# Side-chain replacements in a minibinder for a PSP1 domain protein

The target is a PSP1 C-terminal domain-containing protein from Planctomycetaceae.

Target sequence: MIDEVREPVLSQEYLVRFGRQSETVRCFGTEDAIPQRGDQVIVQTDRGERLATIMQKLPQPIFEESEANPQAILIRTASAEDMQREQELRQKADQEFGIWQERIDEWQVAVELVDLEWTHDGVRLLLYVLNDRGPECTKLALMTAAKGLGVVEVVPLSSNGIAAEKKSGGGCGSGGCGH

Starting minibinder: NSFERTEYEFLFYNKDGEDIQIITIRIRLFTDGTVIIIIRIVDIDKYGRLSEKIFFEKFKIKN

Folding the sequences together gives this model.
């Protein structure tokens, strides 16, 4: 009898939260560190380095590896310098919000700008927009590239089936609460 | 353009002490009276899978 295909060794996974969207994802740990709940860490994501908080340890996925694949990799514990740099990047992004709103209005792109964020490595600017229409996000991305405004990524905010509950300009939840 | 940020985080646990839901509420107030509220809800199932819902509201309180 041939042995079963050797299963890959799974590293400890964590739930981490990062960014101005409080993005919450699974994260691969490292054997070099065993972070505790509340620890600040630097993680690598598809968009770049992010300063994140360890929320909890996660159980190994039983099956369905493809849908449970971690979206982040733990790099290191955040230093005091990392914390200061993140604060500076956040202040920089806040100072740039009005400029980006003016650009979006001037370019007549039909998206609502929600927030900005620099990745922790300082390389990528994330534009968080409310998005019911994919073509407008593409238009925004193309305009930013055409204007040579650096490495800018348009990040649409969407909810799985929940956007239908809160899109009229006045409510939260089922479309009647708020103002 | 100066603005204020307020964030709340609520963690919900099952009887075994494992997080099953995380709710964050982010509120931005801008100097022109614009308010943006974003509520993000993350549910964690018994297999550690995540699902996510986002609610948002934008309005103006200037007068």
């Amino acid at each position: 009898m041939i042995d079963e295909v050797r299963e890959p060794v799974l590293s400890q996974e964590y739930l981490v939260r990062f960014g101005r969207q409080s993005e919450t994802v699974r994260c691969f740990g490292t054997e070099d560190a065993i972070p505790q709940r509340g620890d600040q860490v630097i993680v690598q994501t598809d968009r770049g380095e992010r300063l994140a908080t360890i929320m909890q340890k996660l159980p190994q996925p039983i099956f369905e590896e493809s849908e449970a694949n971690p979206q982040a990799i733990l790099i290191r514990t955040a230093s005091a310098e990392d914390m200061q740099r993140e604060q500076e990047l956040r202040q920089k992004a806040d100072q740039e919000f009005g400029i980006w709103q003016e650009r979006i209005d001037e370019w007549q792109v039909a998206v609502e700008l929600v927030d900005l964020e620099w990745t922790h490595d300082g390389v990528r600017l994330l534009l968080y927009v409310l998005n019911d229409r994919g073509p407008e996000c593409t238009k925004l991305a193309l305009m930013t590239a055409a204007k040579g405004l650096g490495v800018v990524e348009v990040v649409p905010l969407s909810s799985n089936g929940i956007a239908a509950e809160k899109k009229s300009g006045g409510g939260c939840g089922s479309g009647g609460c708020g103002h | 353009n100066s603005f204020e940020r307020t964030e709340y985080e609520f963690l919900f646990y099952n009887k075994d002490g494992e997080d099953i839901q995380i709710i964050t509420i982010r509120i931005r107030l801008f100097t022109d009276g614009t308010v943006i509220i974003i509520i993000r809800i993350v549910d964690i199932d018994k297999y550690g899978r995540l699902s996510e819902k986002i609610f948002f509201e934008k309005f103006k309180i200037k007068n």

All structures and binding effects described here are computed predictions, not measurements.

## R5H and Y47V

Problem: What's the binding verdict on R5H with Y47V?

Solution: Unfavorable, with weaker binding predicted. On the binder's first strand, R5 forms salt bridges with target D94 and D115, whereas H5 only rests against D94. In a binder loop, V47 loses the contact Y47 makes with target I62. The binder also shifts, losing bonds to target R37. Either replacement could be responsible, and the starting design stays.

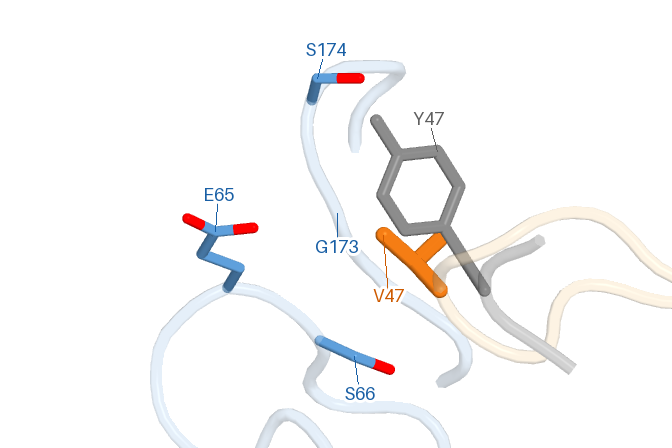
Y47V near target E65 and S66, with the old binder overlaid on the new pose, the old side chain gray, the new one orange and target residues blue. Each close-up shows one of several predicted models, with close polar atoms joined by dashes; some don't hold up in repeat predictions, and the text doesn't count them.

## K53E

Problem: How does K53E change affinity for the target?

Solution: It probably leaves it unchanged, according to the prediction. Binder K53, on the fourth strand, only grazes target S159 and I162, and E53 makes no lasting contact. Although the pose shifts, this charge seems to matter little. The replacement is not kept.

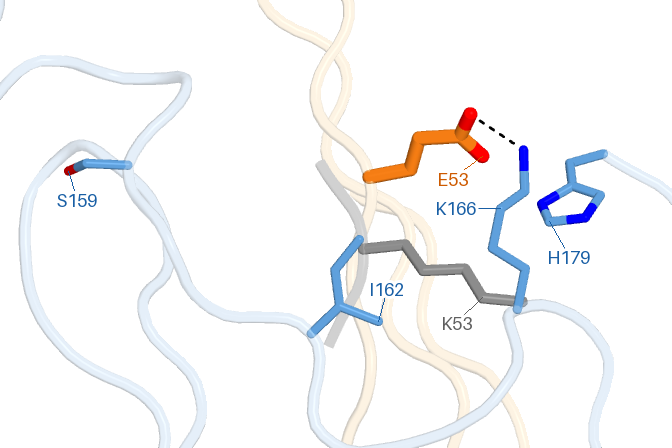
K53E with target S159, I162, K166 and H179.

## D19I and R26I

Problem: What is your best estimate: does D19I with R26I strengthen, weaken or preserve binding?

Solution: The pair strengthens it greatly, by this prediction. In a binder loop, I19 gives up the aspartate's salt bridge to target R37, keeps the backbone hydrogen bond to Q56 and adds packing against M55. On the second strand, binder I26 still touches target Q21 but loses the arginine's hydrogen bonds to R20 and Q21.

Elsewhere, binder E7 gains a salt bridge to target R17, and the backbone of binder G17 bonds to target R37. Nonpolar packing plausibly outweighs the lost polar bonds, though this variant cannot divide the credit. Both replacements are carried forward.

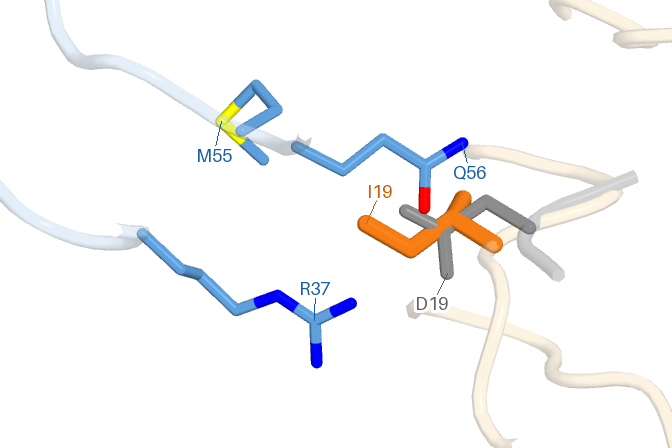
D19I with target R37, M55 and Q56.

## F30W and F56L

Problem: Can I order F30W with F56L without worrying about losing binding?

Solution: Yes, as far as the prediction goes: binding should hold steady. On the second strand, binder W30 lies against target F97 as F30 does. On the fourth, binder L56 keeps the contact with target L130, reaches L157 and forms a backbone hydrogen bond to S159. Both positions remain hydrophobic, which may explain the tolerance. Neither replacement is kept.

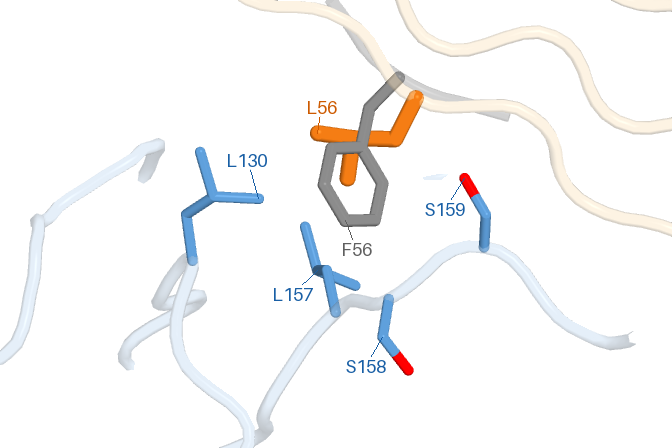
F56L with target L130, L157, S158 and S159.

## I44E

Problem: Does the I44E variant retain less affinity than the best design so far?

Solution: Yes, it is predicted to retain less. Binder I44, on the third strand, packs against target L15. Glutamate trades this for a hydrogen bond to target Q56, which probably does not repay the lost hydrophobic contact. The binder keeps I44.

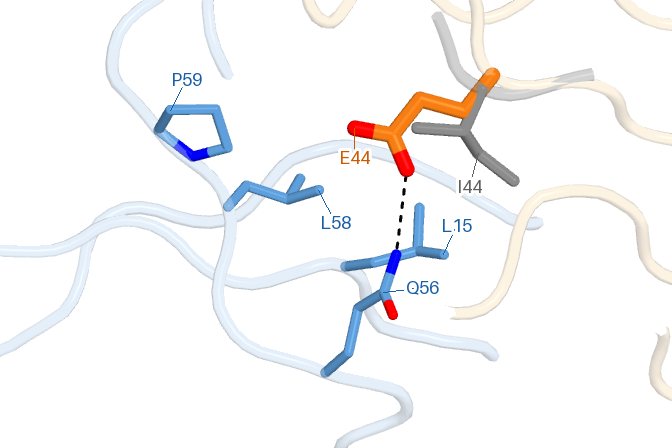
I44E with target L15, Q56, L58 and P59.

## I26E

Problem: What's the verdict on binding for I26E?

Solution: Unfavorable: modelled binding weakens. This second-strand position loses its packing against target Q21 and now places a negative charge near target D115. Repulsion and lost packing are both likely contributors, so the binder keeps I26.

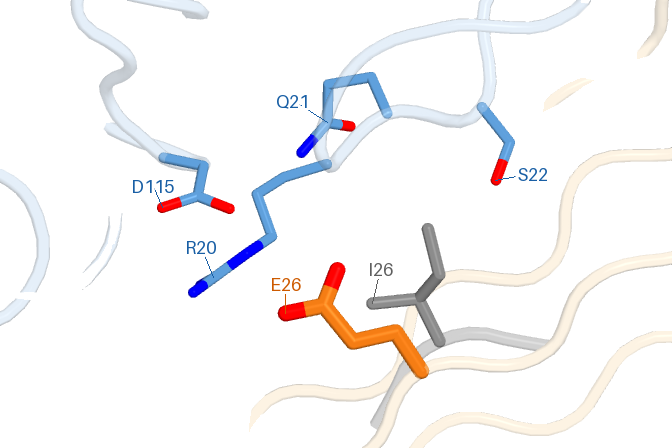
I26E with target R20, Q21, S22 and D115.

## E18K

Problem: What does E18K do to affinity for the target?

Solution: Predicted affinity stays about the same. Binder loop residue E18 only brushes target R37 and Q56, and K18 only brushes Q56. The side chain appears too peripheral for a charge reversal to matter. The best design so far is unchanged.

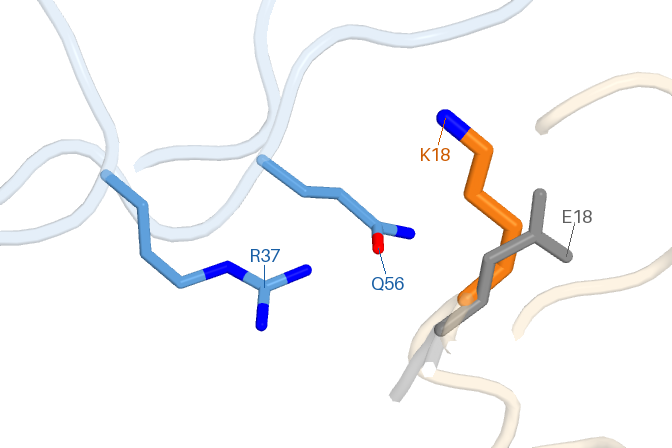
E18K with target R37 and Q56.

## I19N

Problem: Would you estimate that I19N strengthens, weakens or preserves binding?

Solution: It weakens it greatly, by the computed estimate. In the binder loop, N19 keeps the packing and backbone hydrogen bond with target Q56 but loses M55. The bond from binder G17 to target R37 also disappears. Asparagine is close to isoleucine in size but polar, which suggests that nonpolar contact with target M55 is what matters here. The binder keeps I19.

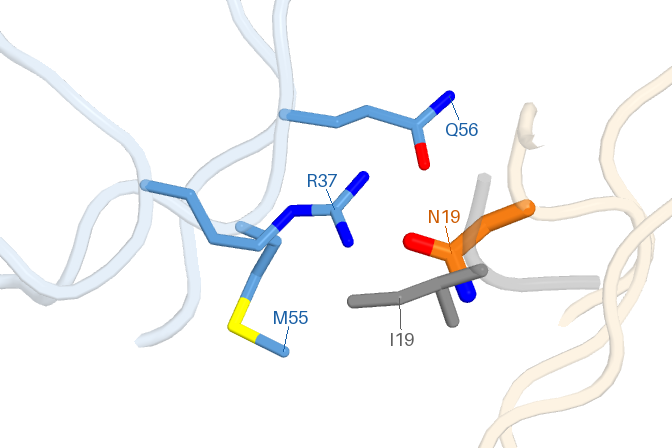
I19N with target R37, M55 and Q56.

## I19S and L50Y

Problem: Can I order I19S with L50Y and expect to keep binding?

Solution: No, predicted binding drops sharply. Small, polar S19 in the binder loop scarcely reaches target M55 and Q56 and loses the backbone bond to Q56. On the fourth strand, binder Y50 still covers target L15 and V25, exchanging contact with R26 for packing and a hydrogen bond at T24. Given I19N, serine is the likelier cause, but the tyrosine's own effect is unknown. Both are dropped.

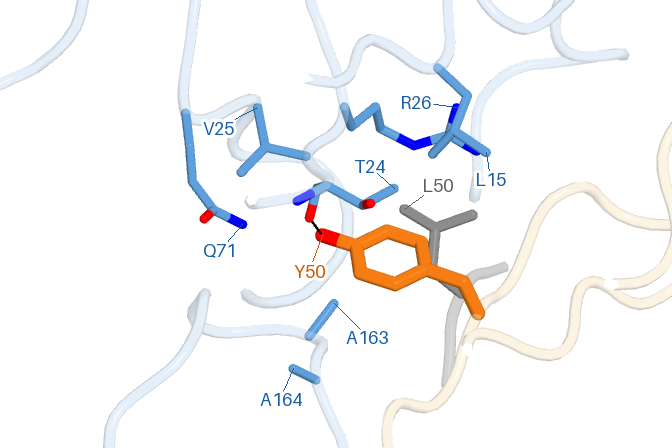
L50Y with target residues including L15, T24, V25 and R26.

## I44V and L50A

Problem: Does the variant with I44V and L50A hold less affinity than the best design so far?

Solution: Yes, it is expected to hold less. Binder I44 and L50, on neighboring strands, both pack against target L15, and the leucine also meets target V25 and R26. The shorter valine and alanine make only glancing contacts. Being nonpolar seems insufficient without the length to reach this patch. Neither replacement is kept.

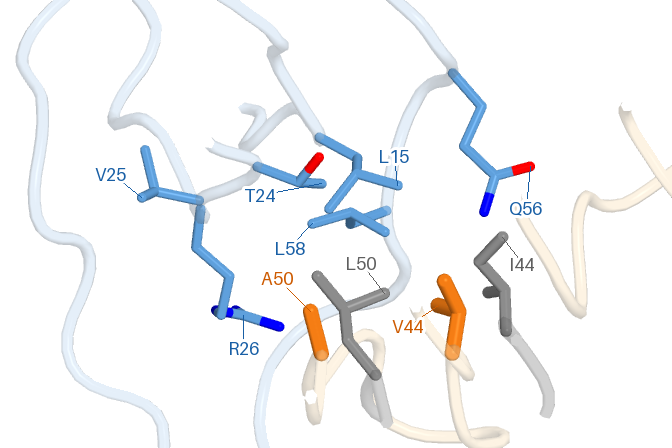
L50A and I44V with target L15, T24, V25, R26, Q56 and L58.

## G48E

Problem: What's the binding verdict on G48E?

Solution: Unfavorable, with weaker computed binding. Binder G48, on the fourth strand, lies just within reach of target R26, L58 and P59. Glutamate packs against the latter two, but binder Y47 loses its contact with target I62. Glycine permits backbone shapes that other residues resist, so it may help position the adjoining loop. The binder keeps G48.

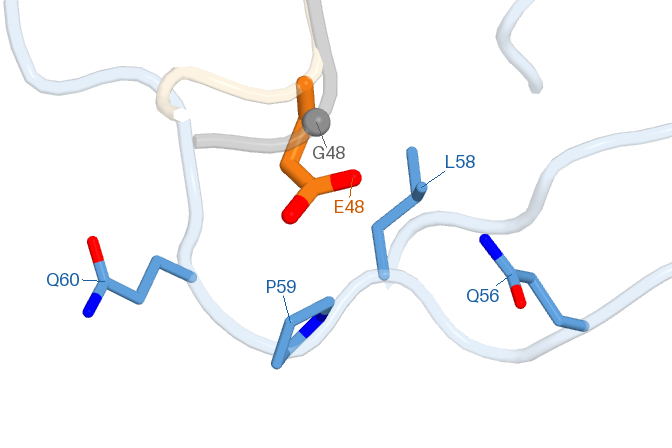
G48E with target Q56, L58, P59 and Q60.

## K53I and F56I

Problem: How do K53I and F56I together change affinity?

Solution: They probably raise it, according to the prediction. Both sit on the fourth strand. Where binder K53 only skims target N160, I53 packs against G161. Binder I56 keeps the phenylalanine's contact with target L130, adds L157 and S158, and bonds through its backbone to S159. Binder E52 also gains a backbone hydrogen bond to target N160.

Isoleucine favors strand geometry, which may help this edge lie along the target loop. F56L makes similar contacts without a gain in its variant, so neither position can be credited alone. Both replacements are carried forward.

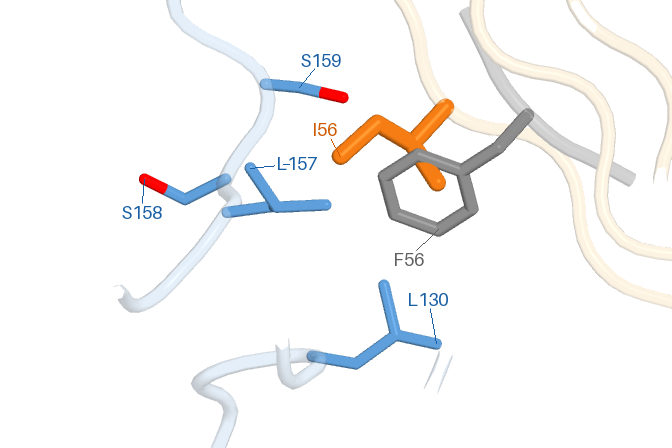
F56I with target L130, L157, S158 and S159.

## E9D and I19S

Problem: By your best estimate, does E9D with I19S strengthen, weaken or preserve binding?

Solution: The pair weakens it greatly, by this prediction. On the first strand, binder D9 keeps the salt bridge to target R17 but loses the longer glutamate's packing. Binder S19 hydrogen-bonds to target R37 and Q56, yet neither it nor binder L11 now packs against target M55. This fits a need for nonpolar cover there, although E9D may contribute. Both are dropped.

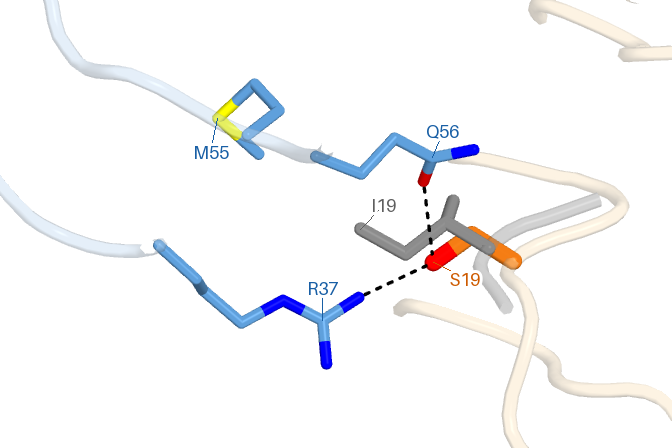
I19S with target R37, M55 and Q56.

## F3Q and I26L

Problem: Can I order F3Q with I26L without expecting a loss of binding?

Solution: Yes, modelled binding holds steady. On the first strand, binder F3 has no stable contact in the best design so far, while Q3 touches target F97. Binder L26 packs against target Q21 as I26 does, suggesting that either aliphatic side chain serves. The best design so far stays.

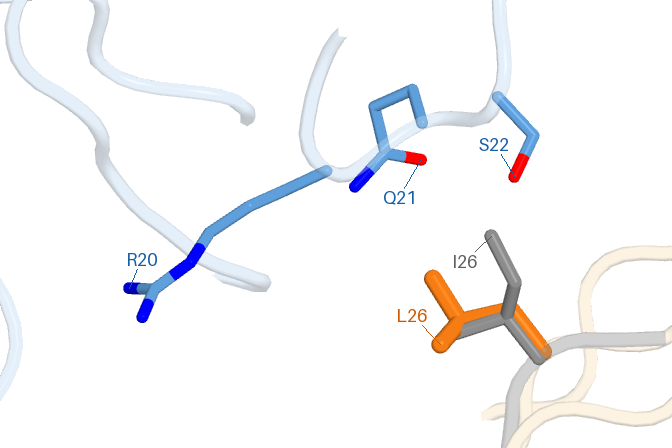
I26L with target R20, Q21 and S22.

## R28Y

Problem: Does the R28Y variant retain less affinity than the best design so far?

Solution: No, it is predicted to hold more. On the second strand, binder R28 forms a salt bridge with target D115 and bonds to the backbone of V114, but sits near the target's positive R20. Tyrosine keeps the packing against target V114 and D115 and hydrogen-bonds to Q21 and D115. Removing repulsion while still offering a polar group may explain the gain. R28Y is carried forward.

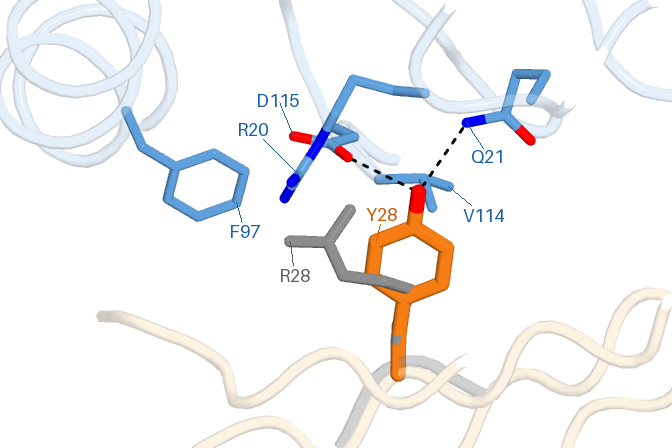
R28Y with target R20, Q21, F97, V114 and D115.

## Y28I and S51L

Problem: What's the verdict on binding for Y28I with S51L?

Solution: Unfavorable: predicted binding is weaker. Binder I28 still meets target V114 but lacks the hydroxyl that bonds to Q21 and D115. On the fourth strand, binder L51 reaches target E165, where serine has no steady partner. The lost tyrosine contacts are a plausible cause, though the two replacements are not separated. Neither is kept.

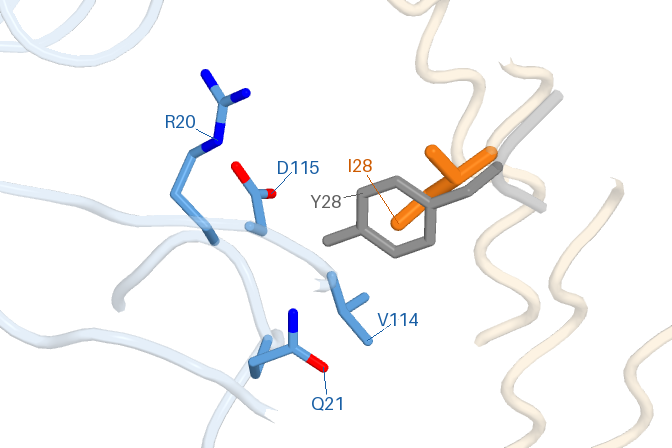
Y28I with target R20, Q21, V114 and D115.

## The resulting design

The best design overall carries D19I, R26I, R28Y, K53I and F56I, and is predicted to bind far better than the start.

Final sequence: NSFERTEYEFLFYNKDGEIIQIITIIIYLFTDGTVIIIIRIVDIDKYGRLSEIIFIEKFKIKN

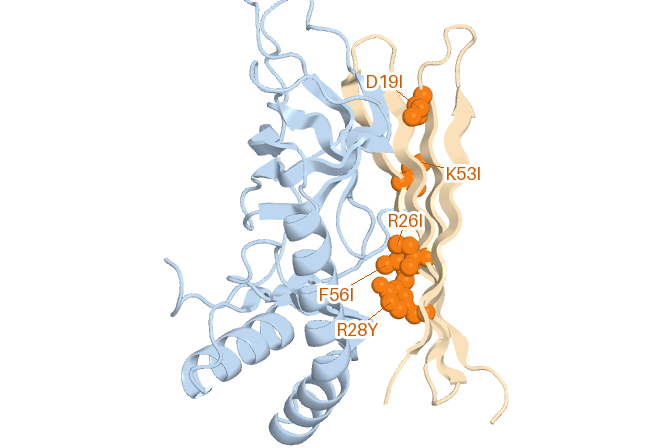
The whole final complex, with the target pale blue, the binder pale orange and side chains that differ from the start as orange spheres.

## What this target wants from a binder

The predictions most strongly favor isoleucine at binder position 19, against target M55 and Q56. They also favor nonpolar side chains long enough to reach target L15 from positions 44 and 50, isoleucine or leucine at 26 beside target Q21, and tyrosine at 28 linking target Q21 and D115. Isoleucines at 53 and 56 are favored as a pair along the target loop from L157 to G161. In the final model, binder E7 and E9 pair with target R17, and binder F30 rests against target F97 and V114.

The predictions tolerate charge reversal at binder position 18, and at 53 when starting from lysine. They favor keeping glycine at 48, avoiding glutamate at 26, 44 and 48, and above all avoiding small polar side chains at 19.